Interviewer: The target is an anti-sigma-factor antagonist from Cyanobacteriota.

Target sequence: MRSVETSVKVVRPVGALTSANVDAFKEEMIHAITSTSANEVAIDMAAVDSVDNSGLIALLAGCDTAKRHRKRLSLCDVAPRVRIVFELAQLDRAVSMVDSQELQAA

Starting minibinder sequence: HSEEEEEEERRREKIEYLKEFIRRSEQTFERIKREFQEAGESEEAEEEFEYIRRIAYGFYSLLKSILRRLEEQQ

A model of the two together, with the target as the first chain:
Amino acid sequence: MRSVETSVKVVRPVGALTSANVDAFKEEMIHAITSTSANEVAIDMAAVDSVDNSGLIALLAGCDTAKRHRKRLSLCDVAPRVRIVFELAQLDRAVSMVDSQELQAA
Amino acid sequence: HSEEEEEEERRREKIEYLKEFIRRSEQTFERIKREFQEAGESEEAEEEFEYIRRIAYGFYSLLKSILRRLEEQQ
């Protein structure tokens, strides 16, 4: 049995998340979520300057995959213009909300 | 029978959820629009708002397409 370190798997996309590069990012993100032994995957958005519909759909797919695999998905250092777009898709609530298992049922 | 009624109710719940999601997103966009109008009328602000508007409309078009498909299955 291999020892599991509790750490965060980090994915670092660069540039615009548009149809030009979103497929590679989505593949990396989904692979990180499904294959990591860590309980959390963080997407470091510091180098991302814009996101279009393709990027939003990819991130929503990542959120769904993380829920199914019981992983936390977080977004770090999101630029102001990108954060506004995330509000439209309500991603700021989906990634900032813990899953129902972490909520106190009380 | 009972399974059919449960599936119908589950579809109805998805439709209501999606309608509310779209409504909230449109309200968020209207708030953002007002904030840009109050912040001033520079070329930079107009370009930034146009970027946001283009993404919002594309996103709403997608969501409304999904909603229409769910409603047609009734």

Designer: The structures and outcomes discussed here all come from computation, so they are plausible predictions that no measurement has confirmed.

Interviewer: The first step mutates the binder with Phe21→Tyr + Ile55→Lys + Phe59→Tyr. What happens?

Designer: The modelled interaction gets much weaker, and no reliable pose emerges. In the starting design, our baseline, Phe21 on helix 1 rests against the target's Ala89 and Gln90. On helix 2, Ile55 meets target Asp52 and Val85, and Phe59 covers Leu56, Leu60 and Ala89. Hydroxyls and a charge probably suit these largely nonpolar surfaces poorly.

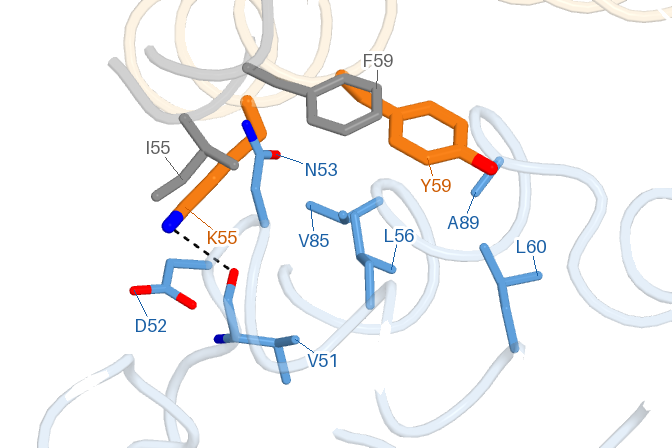
Phe59→Tyr and Ile55→Lys near target Asp52, Leu56, Val85 and Ala89, with old side chains gray, new ones orange and target residues blue. The close-ups each come from a single predicted structure, whose polar contacts are dashed; the description keeps to bonds found in a majority of the models.

Interviewer: What about Arg24→Lys + Ala56→Gly?

Designer: That is far inferior by the score, with an uncertain pose. In the baseline, Arg24 hydrogen-bonds to the target's Gln90, and Ala56 touches its Leu88. Lysine offers fewer hydrogen-bond donors, while glycine removes a methyl group and may loosen helix 2.

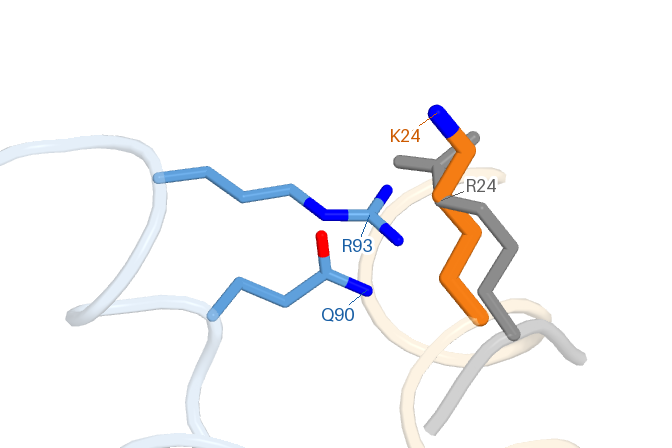
Arg24→Lys beside target Gln90 and Arg93.

Interviewer: And Phe36→Leu + Tyr51→Trp + Ile52→Gln?

Designer: It is predicted to bind more weakly, and its placement is unclear. Phe36 has no consistent target contact, but Tyr51 lies against the target's Ser50, Arg81 and Val85 and hydrogen-bonds to the Val51 backbone. Tryptophan lacks its hydroxyl, and glutamine puts a polar group where Ile52 meets target Ile84.

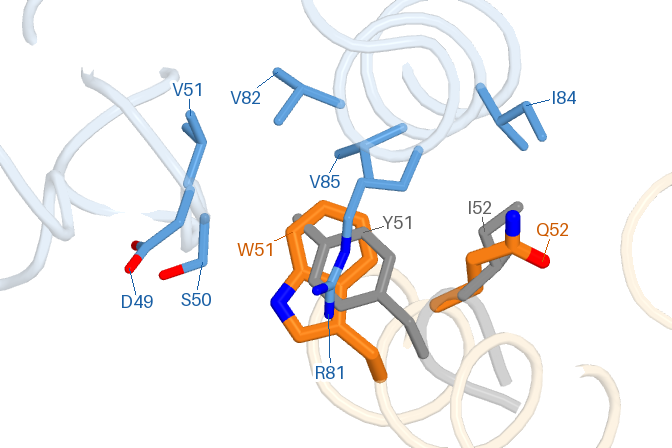
Tyr51→Trp and Ile52→Gln near target Val51, Arg81, Ile84 and Val85.

Interviewer: How does Glu48→Asp + Ala56→Met + Phe59→Glu fare?

Designer: The modelled interaction gets weaker. Asp48 keeps the salt bridge to target Arg81, and Met56 still touches Leu88. Glu59, however, only grazes the target, and binder Leu62 loses target Ile57. Replacing a ring with a charge on a hydrophobic patch is the likeliest cause.

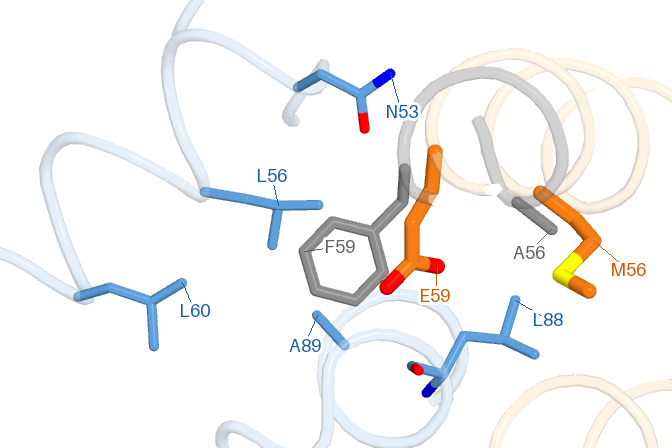
Phe59→Glu and Ala56→Met near target Leu56, Leu60, Leu88 and Ala89.

Interviewer: What comes of Glu48→Gly + Ile52→Gln?

Designer: Predicted binding is much weaker, with no dependable pose. Glycine cannot pair with the target's Arg81 and favors helices poorly, while glutamine again replaces a nonpolar partner for its Ile84. Either could be responsible.

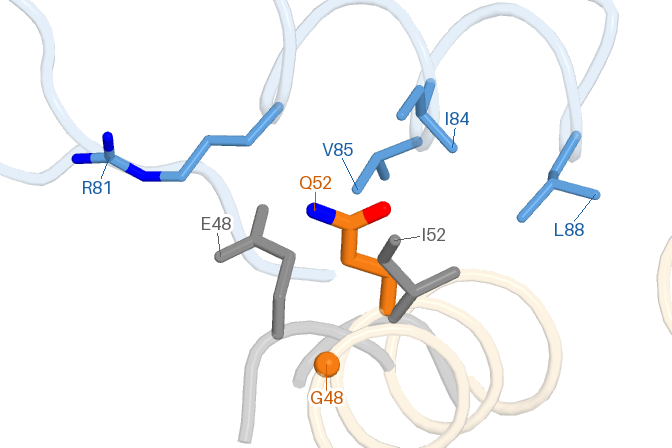
Ile52→Gln and Glu48→Gly near target Arg81 and Ile84.

Interviewer: Next comes Ile52→Val + Ile55→Val.

Designer: This is far superior by the score and becomes the baseline. Val52 keeps target Ile84 and adds Val85, while Val55 retains Asp52 and Val85. The binder's Phe59 also gains Ile57 and Leu88. Shorter hydrophobic side chains may let helix 2 settle closer, though the credit belongs to the pair.

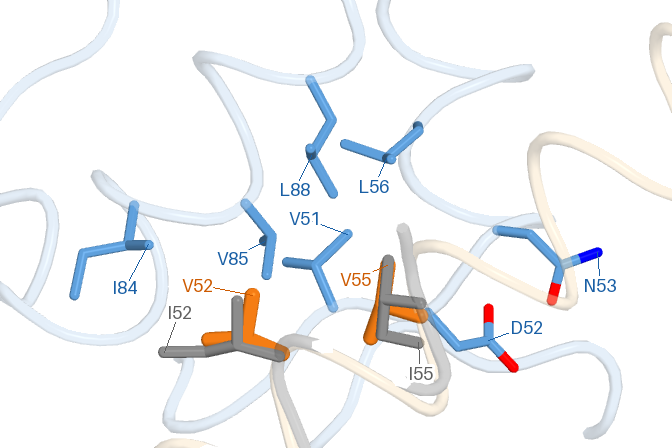
Ile55→Val and Ile52→Val near target Asp52, Ile84 and Val85.

Interviewer: From there, what does Phe29→Pro + Val55→Ala + Leu62→Lys do?

Designer: The modelled interaction gets much weaker, and the pose is unresolved. Phe29 had rested on the target's Leu88, and proline probably disrupts helix 1. Alanine offers less surface to target Val85, and lysine brings a charge where Leu62 met Ile57.

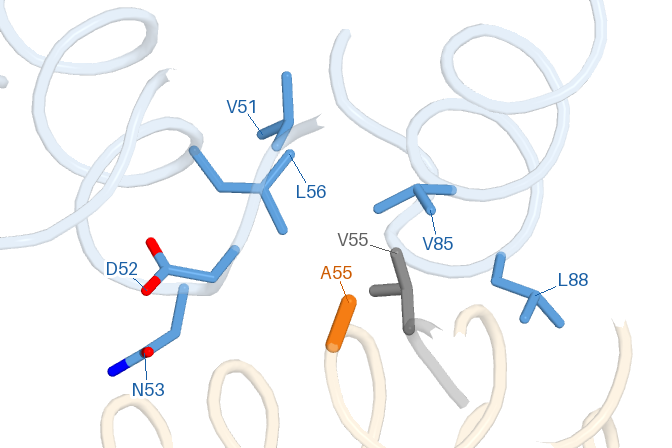
Val55→Ala near target Asp52, Leu56 and Val85.

Interviewer: And Phe21→Glu + Ile32→Met?

Designer: The variant is predicted to bind much more weakly and finds no trustworthy pose. Glutamate replaces the ring lying on target Ala89 and Gln90, and flexible methionine replaces the branched contact with Ile84. I suspect the charge, but it isn't isolated.

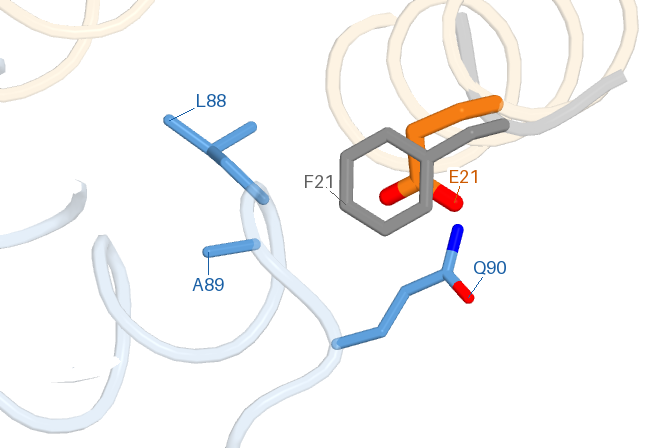
Phe21→Glu near target Leu88, Ala89 and Gln90, with the variant laid onto the earlier design's pose.

Interviewer: What about Thr28→Asn + Leu62→Ile?

Designer: The score is essentially unchanged, so the baseline stays. On helix 1, Asn28 hydrogen-bonds to the backbone of target Glu87, a residue threonine simply leaned against. Ile62 touches target Asn53 instead of Ile57. Both positions seem to allow some variation.

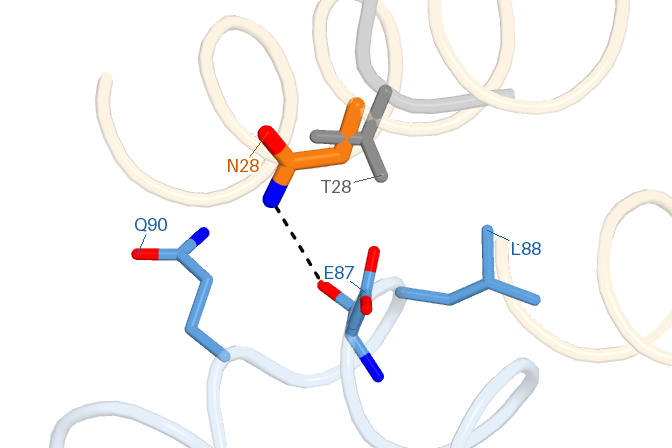
Thr28→Asn near target Glu87, Leu88 and Gln90.

Interviewer: How does Val55→Leu + Gly58→Gln turn out?

Designer: It is far inferior by the score, without a credible pose. Val55 sits against the target's Asp52 and Val85, and Gly58 just brushes its Asn53. Enlarging both may hold helix 2 away from the target.

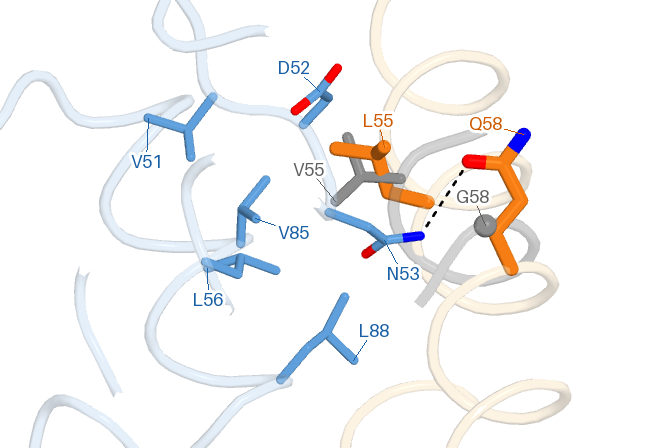
Val55→Leu and Gly58→Gln near target Asp52, Asn53 and Val85.

Interviewer: And Glu48→Lys + Phe59→Leu?

Designer: Predicted binding stays about level, and neither mutation is kept. Lys48 loses the salt bridge to target Arg81, which suggests that bridge is dispensable. Leu59 keeps target Ile57 and Leu88 and picks up Asn53, though it gives up Leu56, Leu60 and Ala89. A sizeable aliphatic side chain can apparently stand in for the ring.

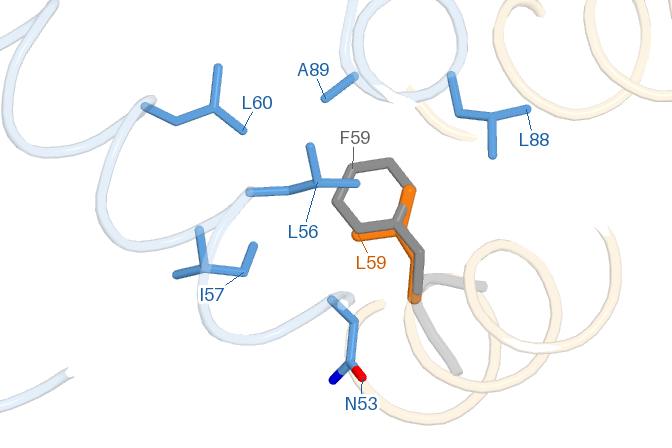
Phe59→Leu among target Asn53, Leu56, Ile57, Leu60 and Leu88.

Interviewer: What happens with Glu48→Asp + Phe59→Val?

Designer: The modelled interaction gets much weaker. Asp48 preserves the bridge to target Arg81, but Val59 hardly reaches the target, and binder Val52 loses Val85. New contacts from binder Lys14 to target Glu102 and binder Tyr17 to target Arg93 don't compensate. Valine is probably too short for position 59.

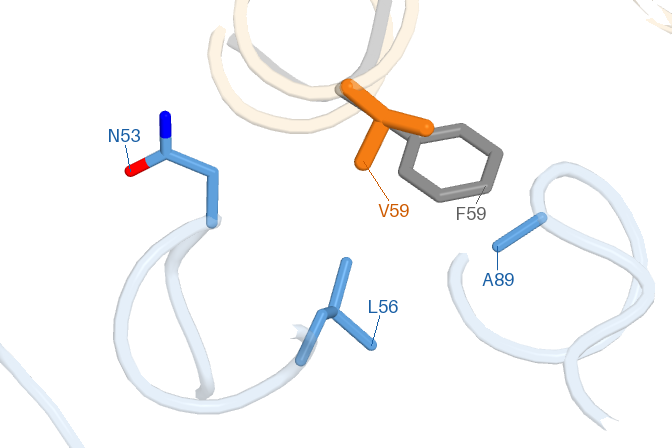
Phe59→Val near target Asn53, Leu56 and Ala89, with the old binder laid onto the new pose.

Interviewer: And Phe59→Gln + Leu62→Gln?

Designer: That one is far inferior by the score. Of the ring's five target partners, Gln59 keeps only Ala89, and Gln62 trades Ile57 for a hydrogen bond to Asn53. Target Leu88 gains binder Thr28 and Ile32 but loses Ala56. The hydrogen bond seems a poor exchange for covering the hydrophobic patch.

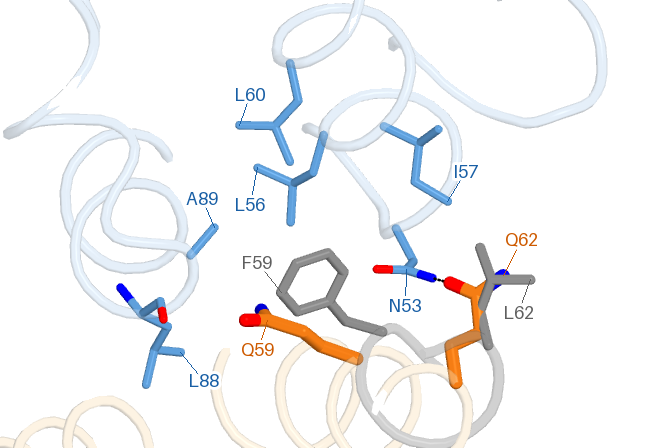
Phe59→Gln and Leu62→Gln near target Asn53, Leu56, Ile57 and Ala89.

Interviewer: On helix 1, what does Arg24→Met + Ser25→Asp + Arg31→Asn do?

Designer: Binding is expected to be much weaker, and the pose is in doubt. In the baseline, Arg24 lies against target Gln90, Ser25 hydrogen-bonds to the Leu88 backbone, and Arg31 pairs with Glu87. Asparagine cannot form that salt bridge, and aspartate lacks serine's hydroxyl, so several polar links may go at once.

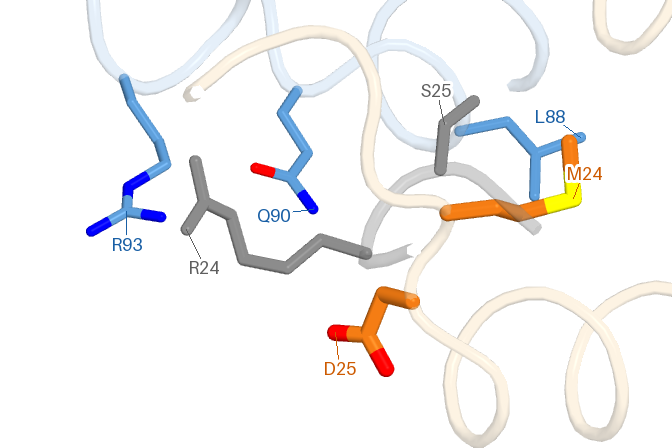
Arg24→Met and Ser25→Asp near target Leu88, Gln90 and Arg93.

Interviewer: What about Phe21→Gln + Arg24→Ser + Ala56→Trp?

Designer: The design is inferior by the score. Gln21 leaves target Ala89 and Gln90 for Met97, although Ser24 hydrogen-bonds to Gln90. Trp56 still touches target Leu88, but binder Phe59 loses Ile57 and Leu88, and Val52 loses Val85. The bulky tryptophan may be displacing its neighbors.

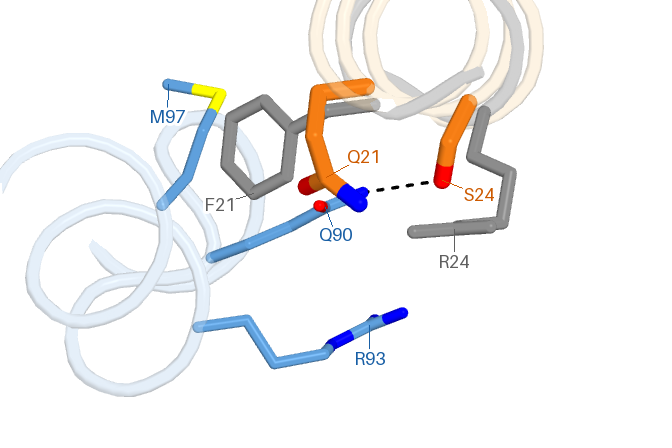
Phe21→Gln and Arg24→Ser near target Gln90, Arg93 and Met97, with the old binder laid onto the new pose.

Interviewer: How does Phe29→Tyr + Glu47→Arg + Tyr60→Phe fare?

Designer: It is predicted to bind more tightly, so all three enter the baseline. Tyr29 stays on target Leu88, while Arg47 and Phe60, on helix 2, make no consistent target contact. Binder Ser25 gains a hydrogen bond to target Gln90, but Ala56 and Phe59 lose Leu88. These contacts don't clearly explain the gain.

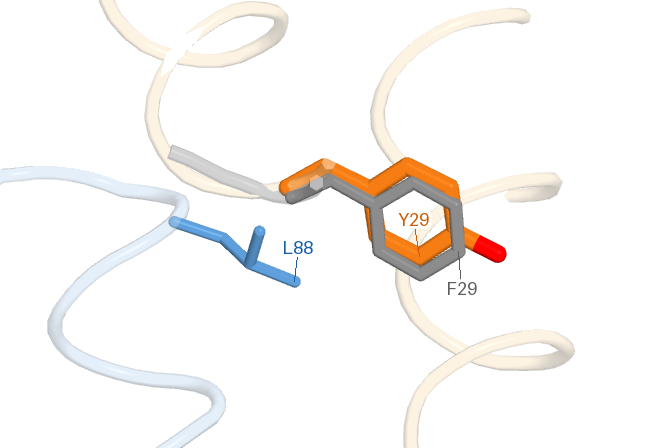
Phe29→Tyr beside target Leu88.

Interviewer: And Phe21→Gln + Phe36→Trp?

Designer: The modelled interaction gets weaker. In this baseline, Phe21 contacts the target's Leu60, Ala89 and Gln90 and makes a backbone hydrogen bond to Gln90, whereas Gln21 only skims Gln90. Trp36 loses the contact Phe36 now has with target Ile84. Both losses of nonpolar packing could matter.

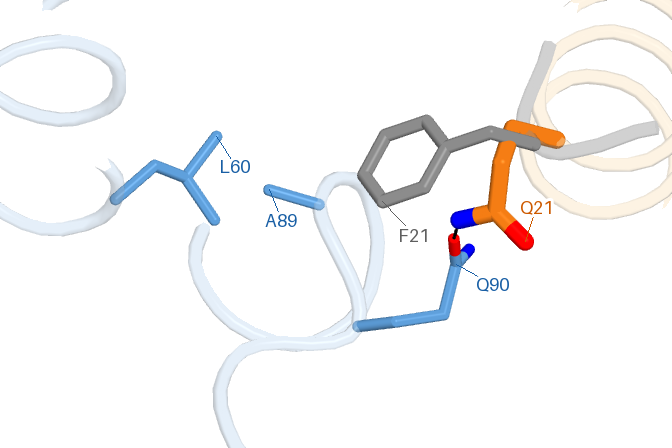
Phe21→Gln near target Leu60, Ala89 and Gln90.

Interviewer: What comes of Ser25→Asp + Leu62→Ala + Leu63→Glu?

Designer: The prediction is for much weaker binding. Asp25 keeps the hydrogen bond to target Gln90 but loses the one to the Leu88 backbone. Ala62 lets go of target Ile57, Glu63 grazes Leu88, and binder Phe21 loses Ala89. Two new negative charges near a leucine are plausibly costly.

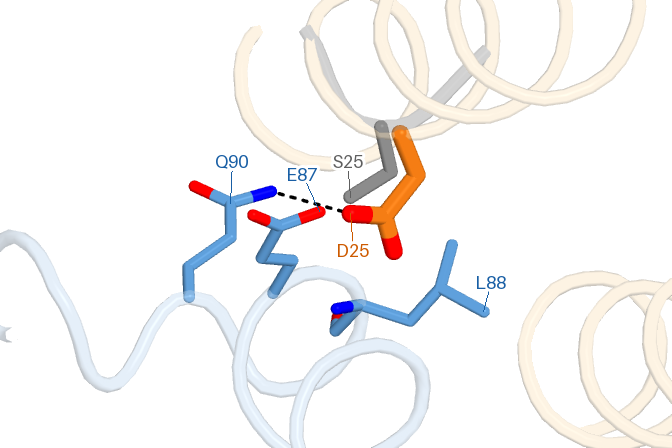
Ser25→Asp near target Glu87, Leu88 and Gln90, with the old binder laid onto the new pose.

Interviewer: And Glu48→Thr + Leu62→Ala?

Designer: This is superior by the score, and both mutations are carried forward. Thr48 gives up the salt bridge and only brushes target Arg81 and Ile84, while Ala62 scarcely meets Ile57. Yet binder Val55 gains target Leu56, and Phe59 and Phe60 gain Leu88. Trimming the edges may let the middle of helix 2 seat better. It also suggests Ala62 was not the previous step's main problem.

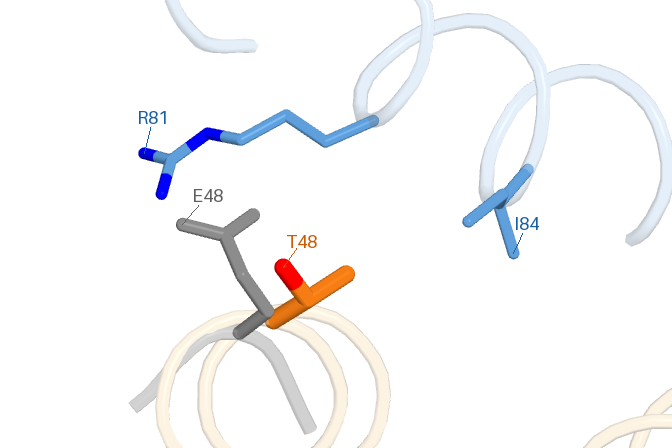
Glu48→Thr near target Arg81 and Ile84.

Interviewer: Which design is best overall?

Designer: The one just described, which is far superior to the start by the score and has a confidently predicted interface. It carries Phe29→Tyr + Glu47→Arg + Glu48→Thr + Ile52→Val + Ile55→Val + Tyr60→Phe + Leu62→Ala.

Final sequence: HSEEEEEEERRREKIEYLKEFIRRSEQTYERIKREFQEAGESEEAERTFEYVRRVAYGFFSALKSILRRLEEQQ

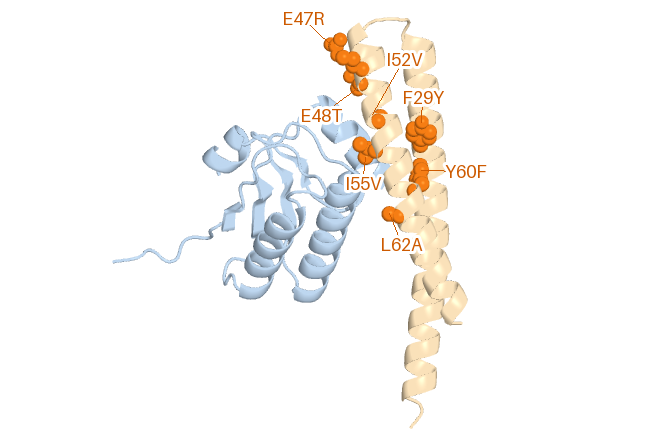
The final complex, with the target pale blue, the binder pale orange and side chains that differ from the start as orange spheres.

Interviewer: So what does this target want from a binder?

Designer: The predictions favor hydrophobic cover for the target's Leu56, Ile57, Leu60, Ile84, Val85, Leu88 and Ala89. On the binder, that means phenylalanine at 21, a large nonpolar side chain at 59, and compact valines at 52 and 55. Rings at 29 and 60 meet target Leu88, while Ile32 and Phe36 cover Ile84.

The favored designs also keep their polar links: binder Tyr51 to the target's Val51 backbone, Ser25 to its Leu88 backbone and Gln90, and Arg31 to its Glu87. Positions 48 and 62 can be small, and the salt bridge to target Arg81 appears optional.

Most mutations came in groups, so individual blame is inferred. Still, the predictions argue against polar or charged residues at 21, 52 and 59, valine at 59, aspartate at 25, added bulk around 55, 56 and 58, and new prolines or glycines within the helices.